# Side-chain swaps in a nanobody against a Klebsiella cupin domain-containing protein

The starting design was a nanobody (VHH) that sat against a cupin domain-containing protein from Klebsiella, using all three complementarity-determining regions (CDRs) and a little framework. All structures and binding effects described here were computed, and none was measured.

Target sequence: GARPTGGAPQVAGAMIYGEPQDAFTCGLFSSTEGSFTMTYPFTEHATVLEGEVELTVAGGEPQRFAPGDSWFVKQGTEVEWKILTPRFVKHYLANVETR

Starting design: EVQLVESGGGVVQPGGSLRLSCAASGFTFGWAIMYWYRQAAGIERELIASIISDVIPWYVDSVKGRFTISRDNSENTMYLQMNSLRAEDTGLYYCAALGPDPEDGTWDKYWGQGTLVTVSS

Folding the sequences together gives this model.
């Protein structure tokens, strides 16, 4: 899950496909500036639509993402998020694998 | 063994408040998505709130503004603060978690047994 590691951001979401409990979902996620660390409960592909974020996978180097950039994060990966702009928006597709 | 144990249910008058707790053990609590479901008699379980970490809550429209989900990772406990309760909130409230098995890392969904909330005048 996510835990704050800096200023607490305000977040919101809008589902395009699926509901929060579904294995396959896609939607929009927005946040204000801030930081948090989370262990991903899903595998996610995401593309930045607005703003900038710095993601650091545990054990790796920080990477900066700007509008048009994408990432892919596997379920179970710990990631530190640093949202660098007053507003950040991404489009995502997420998949939850279970036993 | 994964366990989720709900508590805090009871009988309350319309307009009243209750705080439900879900004590979790047997998995890495801080990594899990935590959920509250409710089930009224004769109806399928309905997801009413979820939280990723302590940062990203979600609520179904019928409880938005009245219920607050939260979690305390140091106590491995999730909460549901229920205010302005209505007769329609009556039901069995279940805690659920999506999280990794500590032995093999496989993600699975776990369920509690439920705690009963009755809102009646």
């Amino acid at each position: 899950g996510a835990r704050p590691t800096g200023g607490a951001p305000q977040v919101a979401g809008a589902m395009i496909y699926g509901e929060p409990q579904d294995a396959f979902t896609c939607g929009l996620f927005s946040s204000t500036e801030g930081s948090f660390t989370m262990t991903y409960p899903f595998t996610e592909h995401a593309t930045v639509l607005e703003g900038e974020v710095e993601l650091t996978v545990a054990g790796g180097e920080p990477q900066r993402f700007a509008p048009g950039d994408s990432w892919f994060v596997k379920q179970g990966t710990e990631v530190e998020w640093k949202i660098l702009t007053p507003r950040f928006v991404k489009h995502y597709l997420a998949n939850v694998e279970t036993r | 063994e994964v366990q989720l144990v709900e508590s805090g249910g009871g009988v309350v008058q319309p307009g009243g408040s209750l705080r439900l707790s879900c004590a979790a053990s047997g998995f890495t609590f801080g990594w899990a998505i935590m959920y509250w479901y409710r089930q009224a008699a004769g109806i399928e379980r309905e997801l009413i709130a979820s939280i990723i970490s302590d940062v990203i809550p979600w609520y179904v429209d019928s409880v938005k503004g009245r219920f607050t989900i939260s979690r305390d990772n140091s106590e491995n406990t999730m909460y549901l603060q229920m205010n302005s309760l209505r007769a329609e909130d009556t039901g069995l409230y279940y805690c659920a978690a999506l999280g990794p098995d500590p032995e093999d890392g496989t993600w699975d969904k776990y369920w509690g047994q439920g705690t009963l909330v009755t809102v009646s005048s």

Numbering is sequential along each chain, with no antibody scheme. The binder's CDR1 met target G1, Q21, T39 and P41. CDR2 lay along target residues G1 to P4 and reached V11, P20, F29 and F42, while framework L47 rested on target P20 and Q21. CDR3 touched target P41, Q75 and V96, and its D101, D104 and D108 formed salt bridges with target R99. Each variant was made by swapping binder residues in the running best, initially this design.

## 1. Position 50

The first variant swapped S to G at position 50 in CDR2, where serine had grazed target P20. Predicted affinity showed a large loss, and no reliable pose emerged. So faint a contact hardly explained this, although glycine may have loosened the strand supporting CDR2.

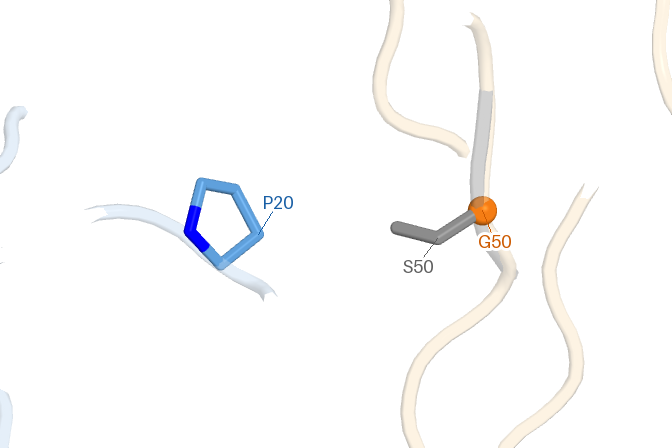
S to G at position 50 near target P20, overlaid on the earlier pose, with the old side chain gray, the new residue orange and the target blue. Only one of the repeated predictions is pictured each time, with dashes for its possible hydrogen bonds; the discussion ignores those that don't recur across predictions.

## 2. Position 30

In CDR1, G to S at position 30 replaced a glycine whose backbone hydrogen-bonded to that of target G1. Carrying serine, the binder was predicted to bind better and became the running best. The same bond remained, so the contacts did not explain the gain. Serine, being less flexible, may have steadied the loop.

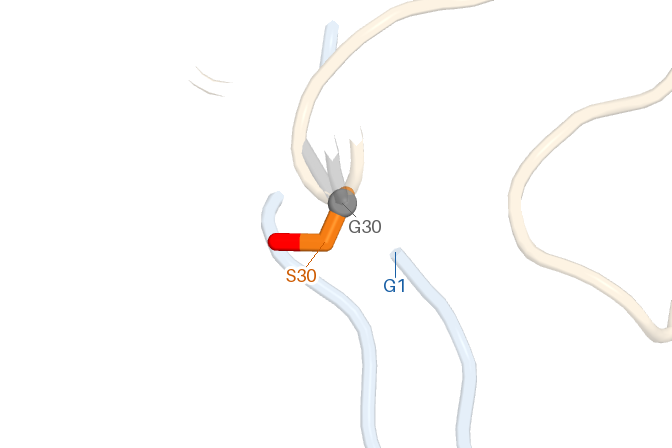
G to S at position 30, beside target G1.

## 3. Position 108

The swap of D to W at position 108 removed a CDR3 salt bridge to target R99. It amounted to a large downgrade in predicted binding, and the binder could not be placed with confidence. Lost charge, added bulk or both may have been responsible.

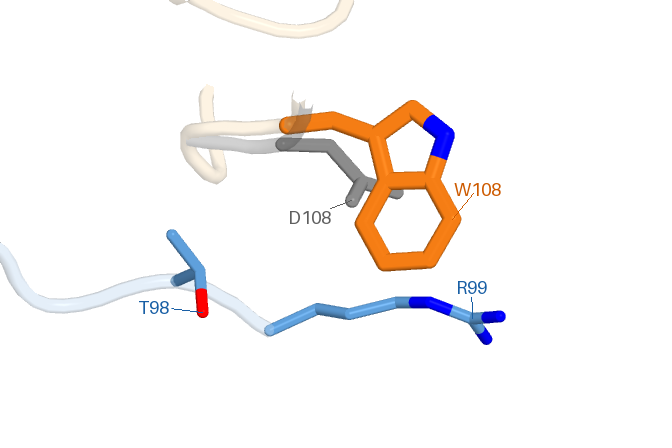
D to W at position 108, with target T98 and R99.

## 4. Positions 33, 53 and 104

This variant combined I to V at position 33, S to G at position 53 and D to S at position 104. I33 had rested on target P41, S53 had touched target G1 and A2 and hydrogen-bonded to the latter's backbone, and D104 had paired with target R99. Predicted affinity fell sharply, leaving the pose uncertain. Side chains had been trimmed in every CDR, so no single swap could be blamed.

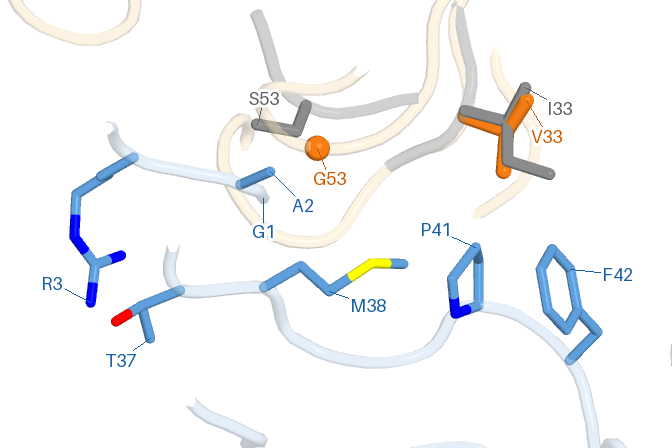
S to G at position 53 and I to V at position 33, overlaid on the earlier pose near target G1, A2 and P41.

## 5. Positions 102, 103 and 109

CDR3 received P to D at position 102, E to D at position 103 and K to N at position 109. P102 and E103 had made no lasting contact, and K109 had brushed target Q21. With these swaps, the binder was predicted to bind better than the running best, and all were carried forward.

Neither new aspartate engaged the target steadily, and N109 only brushed target T98. A more negative loop may have suited target R99, or its shape may have shifted, but the swaps were not tested separately.

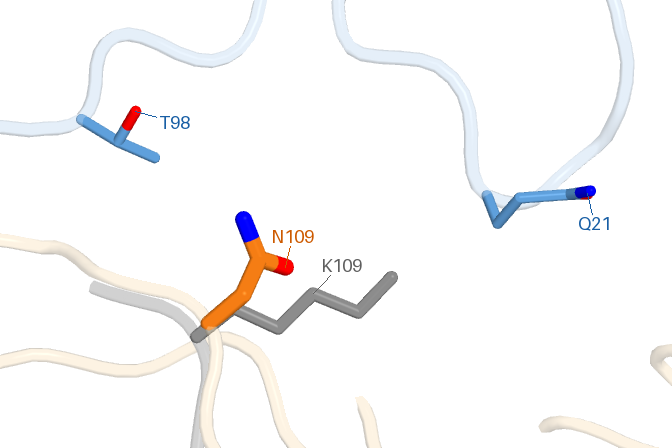
K to N at position 109, with target Q21 and T98.

## 6. Positions 31, 54 and 57

The next swaps were W to L at position 31, D to Y at position 54 and P to Y at position 57. W31 had lain against target T39, while D54 had skimmed target A2, R3 and P4, and P57 target V11. The set was a large downgrade to modelled binding and gave no dependable pose. Losing the tryptophan surface or reshaping CDR2 could each have contributed.

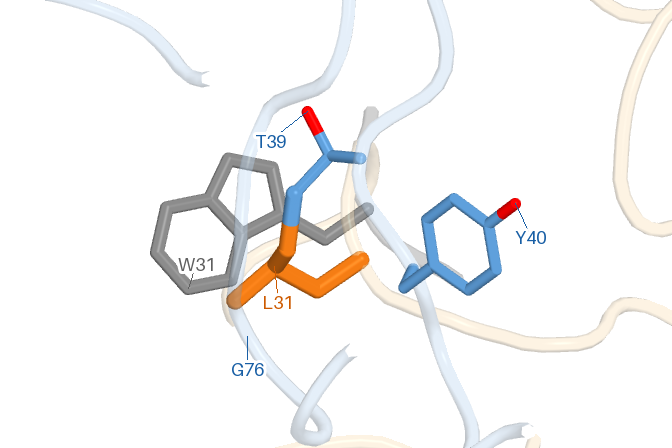
W to L at position 31, with target T39, Y40 and G76.

## 7. Position 35

The swap of Y to Q at position 35 removed a CDR1 ring that had leaned on target Q21. The variant suffered a large loss of predicted affinity, with no trustworthy placement. Glutamine can form hydrogen bonds, but it probably could not replace tyrosine's flat, rigid packing surface.

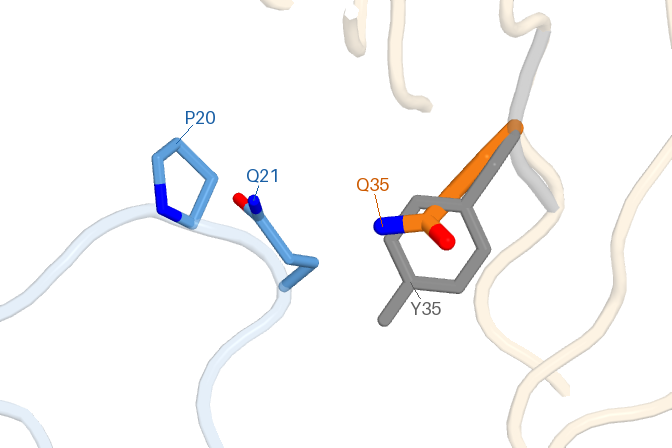
Y to Q at position 35, overlaid on the earlier pose near target P20 and Q21.

## 8. Position 33

The swap of I to L at position 33 altered the side chain resting on target P41. Carrying leucine, the binder was expected to bind far worse than the running best, and its pose was unresolved. The two residues are isomers, which suggested that shape, perhaps isoleucine's branch next to the backbone, mattered beyond hydrophobicity.

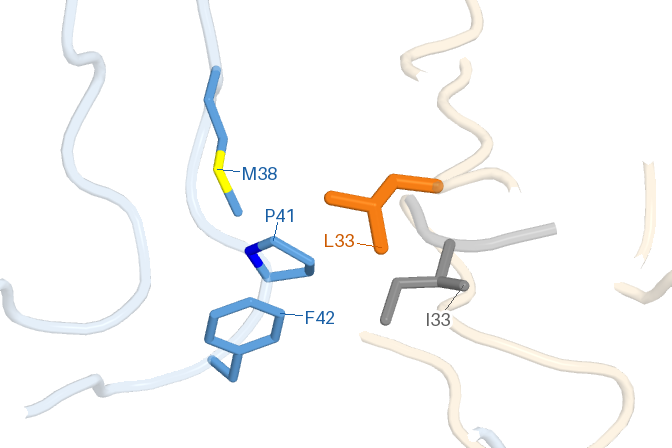
I to L at position 33, with target M38, P41 and F42.

## 9. Positions 33, 57 and 108

This variant carried I to W at position 33, P to W at position 57 and D to W at position 108. I33 had pressed on target P41, P57 had grazed target V11, and D108 now only skimmed target T98 and R99. The predicted result was a severe downgrade, without a credible pose. Crowding was plausible, and W108 alone had already fared badly in an earlier background.

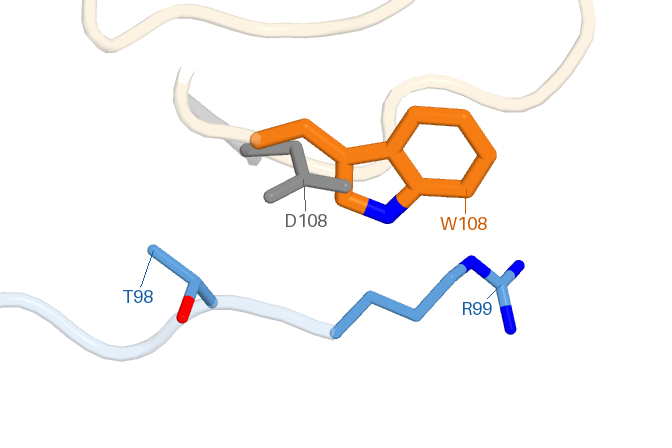
D to W at position 108, overlaid on the earlier pose near target T98 and R99.

## 10. Position 33

The residue facing target P41 was next swapped from I to M at position 33. Predicted affinity showed a loss. M33 still met target P41 and also reached P20, but binder I52 lost its contact with target M38. Flexible methionine perhaps adapted better than leucine had, without reproducing the compact fit of isoleucine.

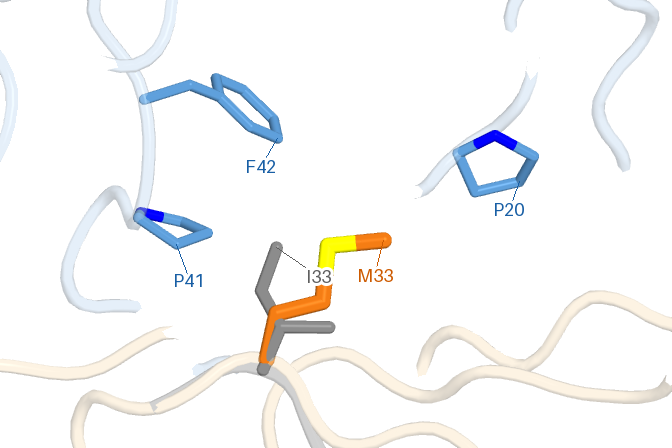
I to M at position 33, with target P20, P41 and F42.

## 11. Positions 30, 31 and 109

Here S to N at position 30 accompanied W to T at position 31 and N to T at position 109. W31 had covered target T39, while S30 and N109 had lightly touched target G1 and T98, respectively. So altered, the binder was predicted to bind far worse, and no convincing complex formed. The missing tryptophan, shared with variant 6, was a possible but unisolated cause.

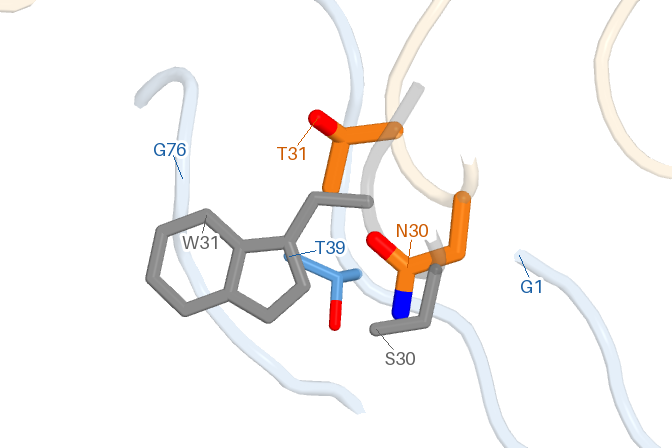
W to T at position 31 and S to N at position 30, with target G1, T39 and G76.

## 12. Position 104

The swap of D to Q at position 104 neutralized a salt-bridge partner of target R99. It proved a large downgrade to computed binding, and the pose became unreliable. Glutamine is longer and uncharged, so the arginine probably favored a short acidic partner here, even with other aspartates nearby.

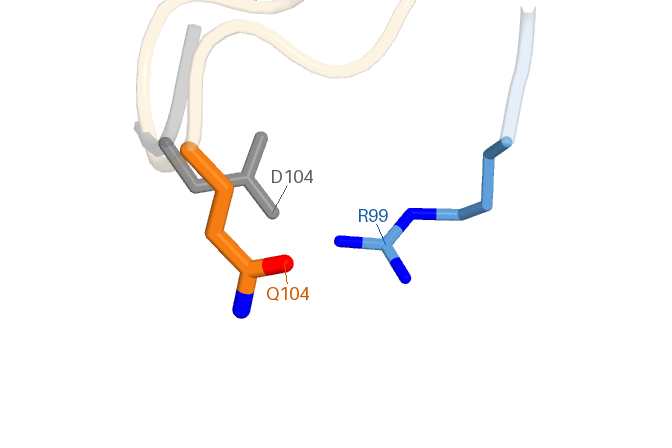
D to Q at position 104, overlaid on the earlier pose near target R99.

## 13. Positions 31, 54 and 56

This variant joined W to T at position 31, D to R at position 54 and I to F at position 56. W31 and I56 had rested on target T39 and F29, respectively, and D54 had brushed target A2, R3 and P4. Predicted affinity dropped steeply, with no firm placement. Besides the loss of W31, arginine may have repelled target R3, or phenylalanine may have been too bulky.

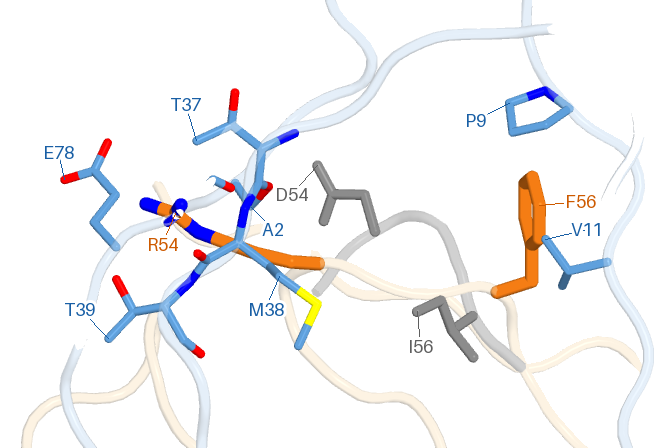
I to F at position 56 and D to R at position 54, overlaid on the earlier pose near target A2, V11 and M38.

## 14. Positions 56, 106 and 109

The swaps were I to V at position 56, T to Q at position 106 and N to L at position 109. I56 had contacted target F29, T106 had lain against target R99 and hydrogen-bonded to it, and N109 had grazed target T98. Carrying these, the binder was modelled as binding far worse than the running best.

V56 still met target F29, and Q106 touched target R99 without the hydrogen bond. L109 had no stable contact, and binder V55 parted from target P4. These modest changes did not clearly explain so large a loss.

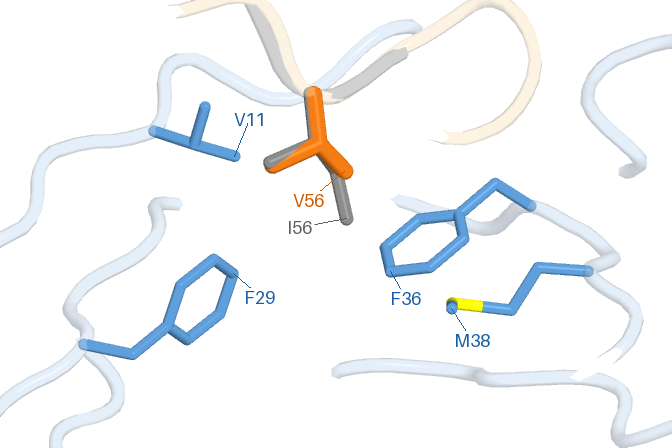
I to V at position 56, with target V11, F29, F36 and M38.

## 15. Position 108

The swap of D to E at position 108 lengthened an acid that lightly touched target T98 and R99 in the running best. It was a large downgrade to predicted binding and left no well-defined pose. Because glutamate kept the charge yet fared badly, as tryptophan had, the position probably depended on aspartate's short reach or its role in shaping the loop.

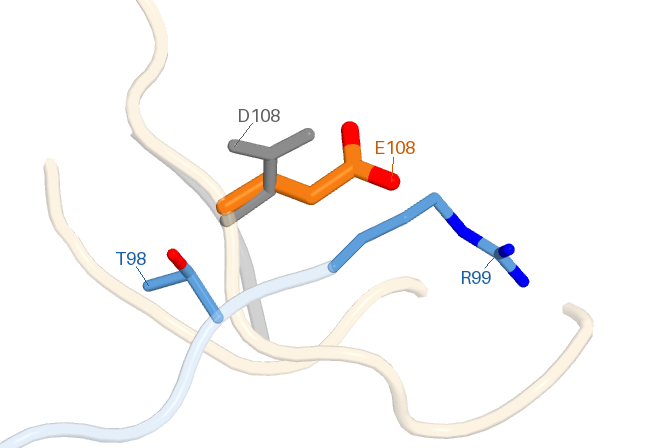
D to E at position 108, overlaid on the earlier pose near target T98 and R99.

## 16. Position 107

In CDR3, W to Y at position 107 replaced a residue that lay on target P41 and Q75 and shared a backbone hydrogen bond with target R99. Predicted affinity declined. Y107 retained all these contacts, so the cause was not evident, though its smaller ring may have buried less surface.

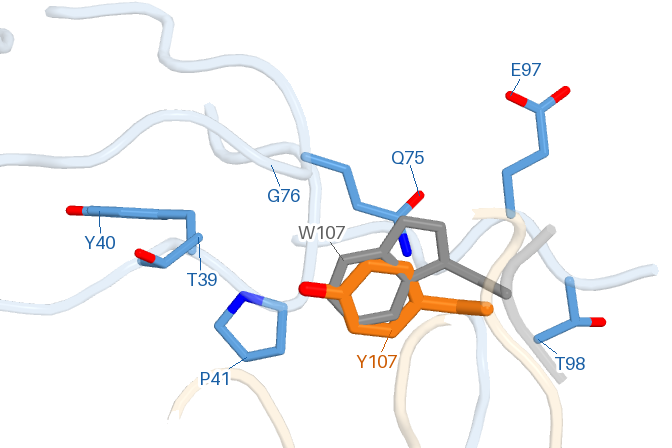
W to Y at position 107, with target P41, Q75 and their neighbors.

## 17. Position 106

The swap of T to A at position 106 shortened a residue that both touched and hydrogen-bonded to target R99. Carrying alanine, the binder was predicted to bind better and became the running best. A106 stayed against target R99 without the hydrogen bond, and binder I52 lost contact with target M38. The contacts thus offered no explanation, but a small side chain may have left the arginine more room among the aspartates.

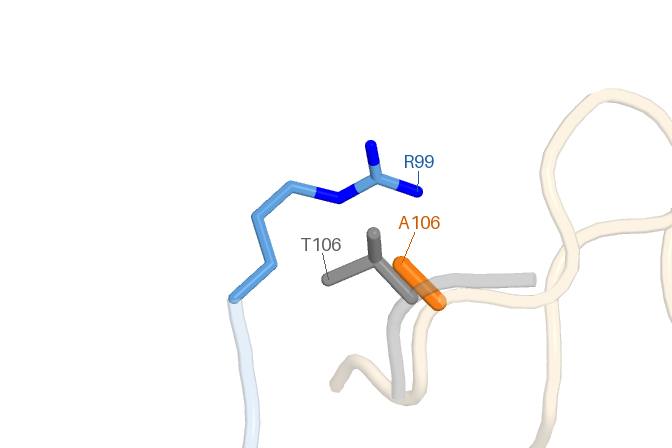
T to A at position 106, beside target R99.

## 18. Position 107

This variant swapped W to H at position 107, where tryptophan still covered target P41 and Q75 and bonded to the backbone of target R99. The swap was a large downgrade in expected binding, and the binder's placement was uncertain. Together with the tyrosine result, this suggested that smaller, more polar rings suited the site progressively less.

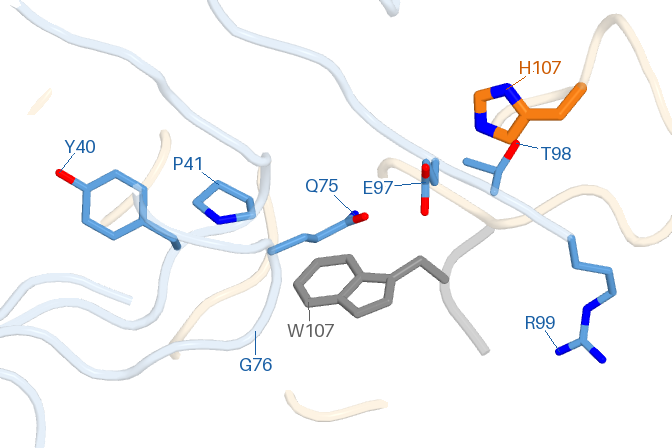
W to H at position 107, overlaid on the earlier pose near target P41, Q75 and R99.

## 19. Positions 30, 57 and 101

Here S to D at position 30 came with P to A at position 57 and D to F at position 101. S30 had shared a backbone hydrogen bond with target G1, P57 had skimmed target V11, and D101 had paired with target R99. The variant showed a large loss of predicted affinity.

D30 only grazed target G1, and neither A57 nor F101 held a contact. Binder D54 also lost its backbone bond to target A2, V55 its contact with target P4, and D108 its salt bridge to target R99. The disturbance appeared to spread across the interface, although its source was not isolated.

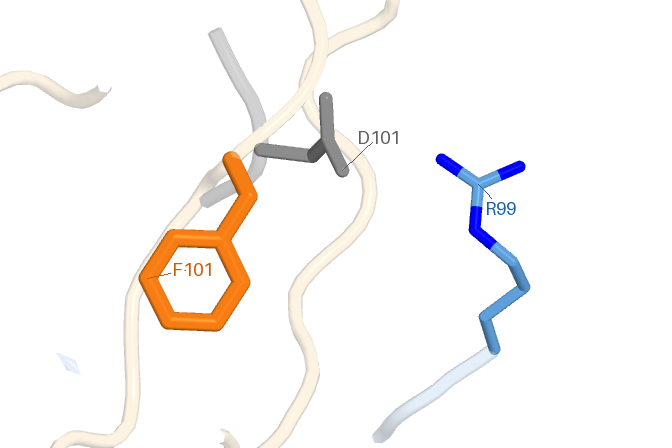
D to F at position 101, beside target R99.

## The final design and what the predictions favored

The best design overall was variant 17. It carried G to S at position 30, P to D at position 102, E to D at position 103, T to A at position 106 and K to N at position 109. Its interface was modelled with confidence, and it was predicted to bind far better than the start.

Final design: EVQLVESGGGVVQPGGSLRLSCAASGFTFSWAIMYWYRQAAGIERELIASIISDVIPWYVDSVKGRFTISRDNSENTMYLQMNSLRAEDTGLYYCAALGPDDDDGAWDNYWGQGTLVTVSS

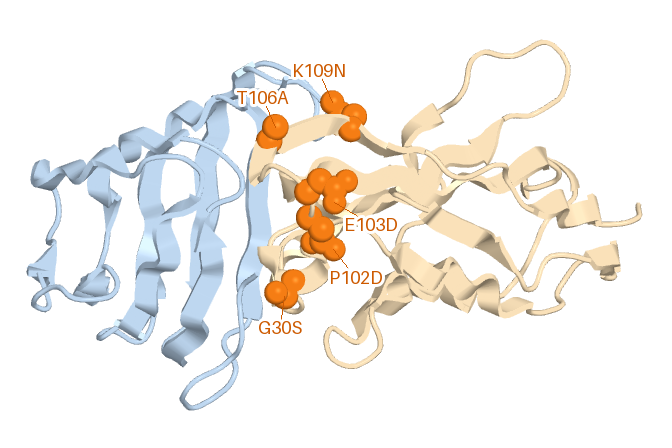
The final complex, with the target pale blue, the binder pale orange and side chains that differ from the start as orange spheres.

The predictions favored a binder that surrounded target R99 with short acidic side chains at positions 101, 104 and 108, alongside a small alanine at 106. They also favored isoleucine at 33 and tryptophan at 107 against target P41, tyrosine at 35 against target Q21, and serine over glycine at 30 and 50. Binder W31 on target T39 and I56 on target V11 and F29 seemed worth keeping, although they, like D101, were changed only in combination.

The swaps to avoid were those that neutralized or lengthened the aspartates facing target R99, shrank the contacting aromatic rings, or reshaped position 33. Even conservative swaps at these sites could cost much predicted affinity, whereas the gains came from changes beside the main contacts that left those contacts in place.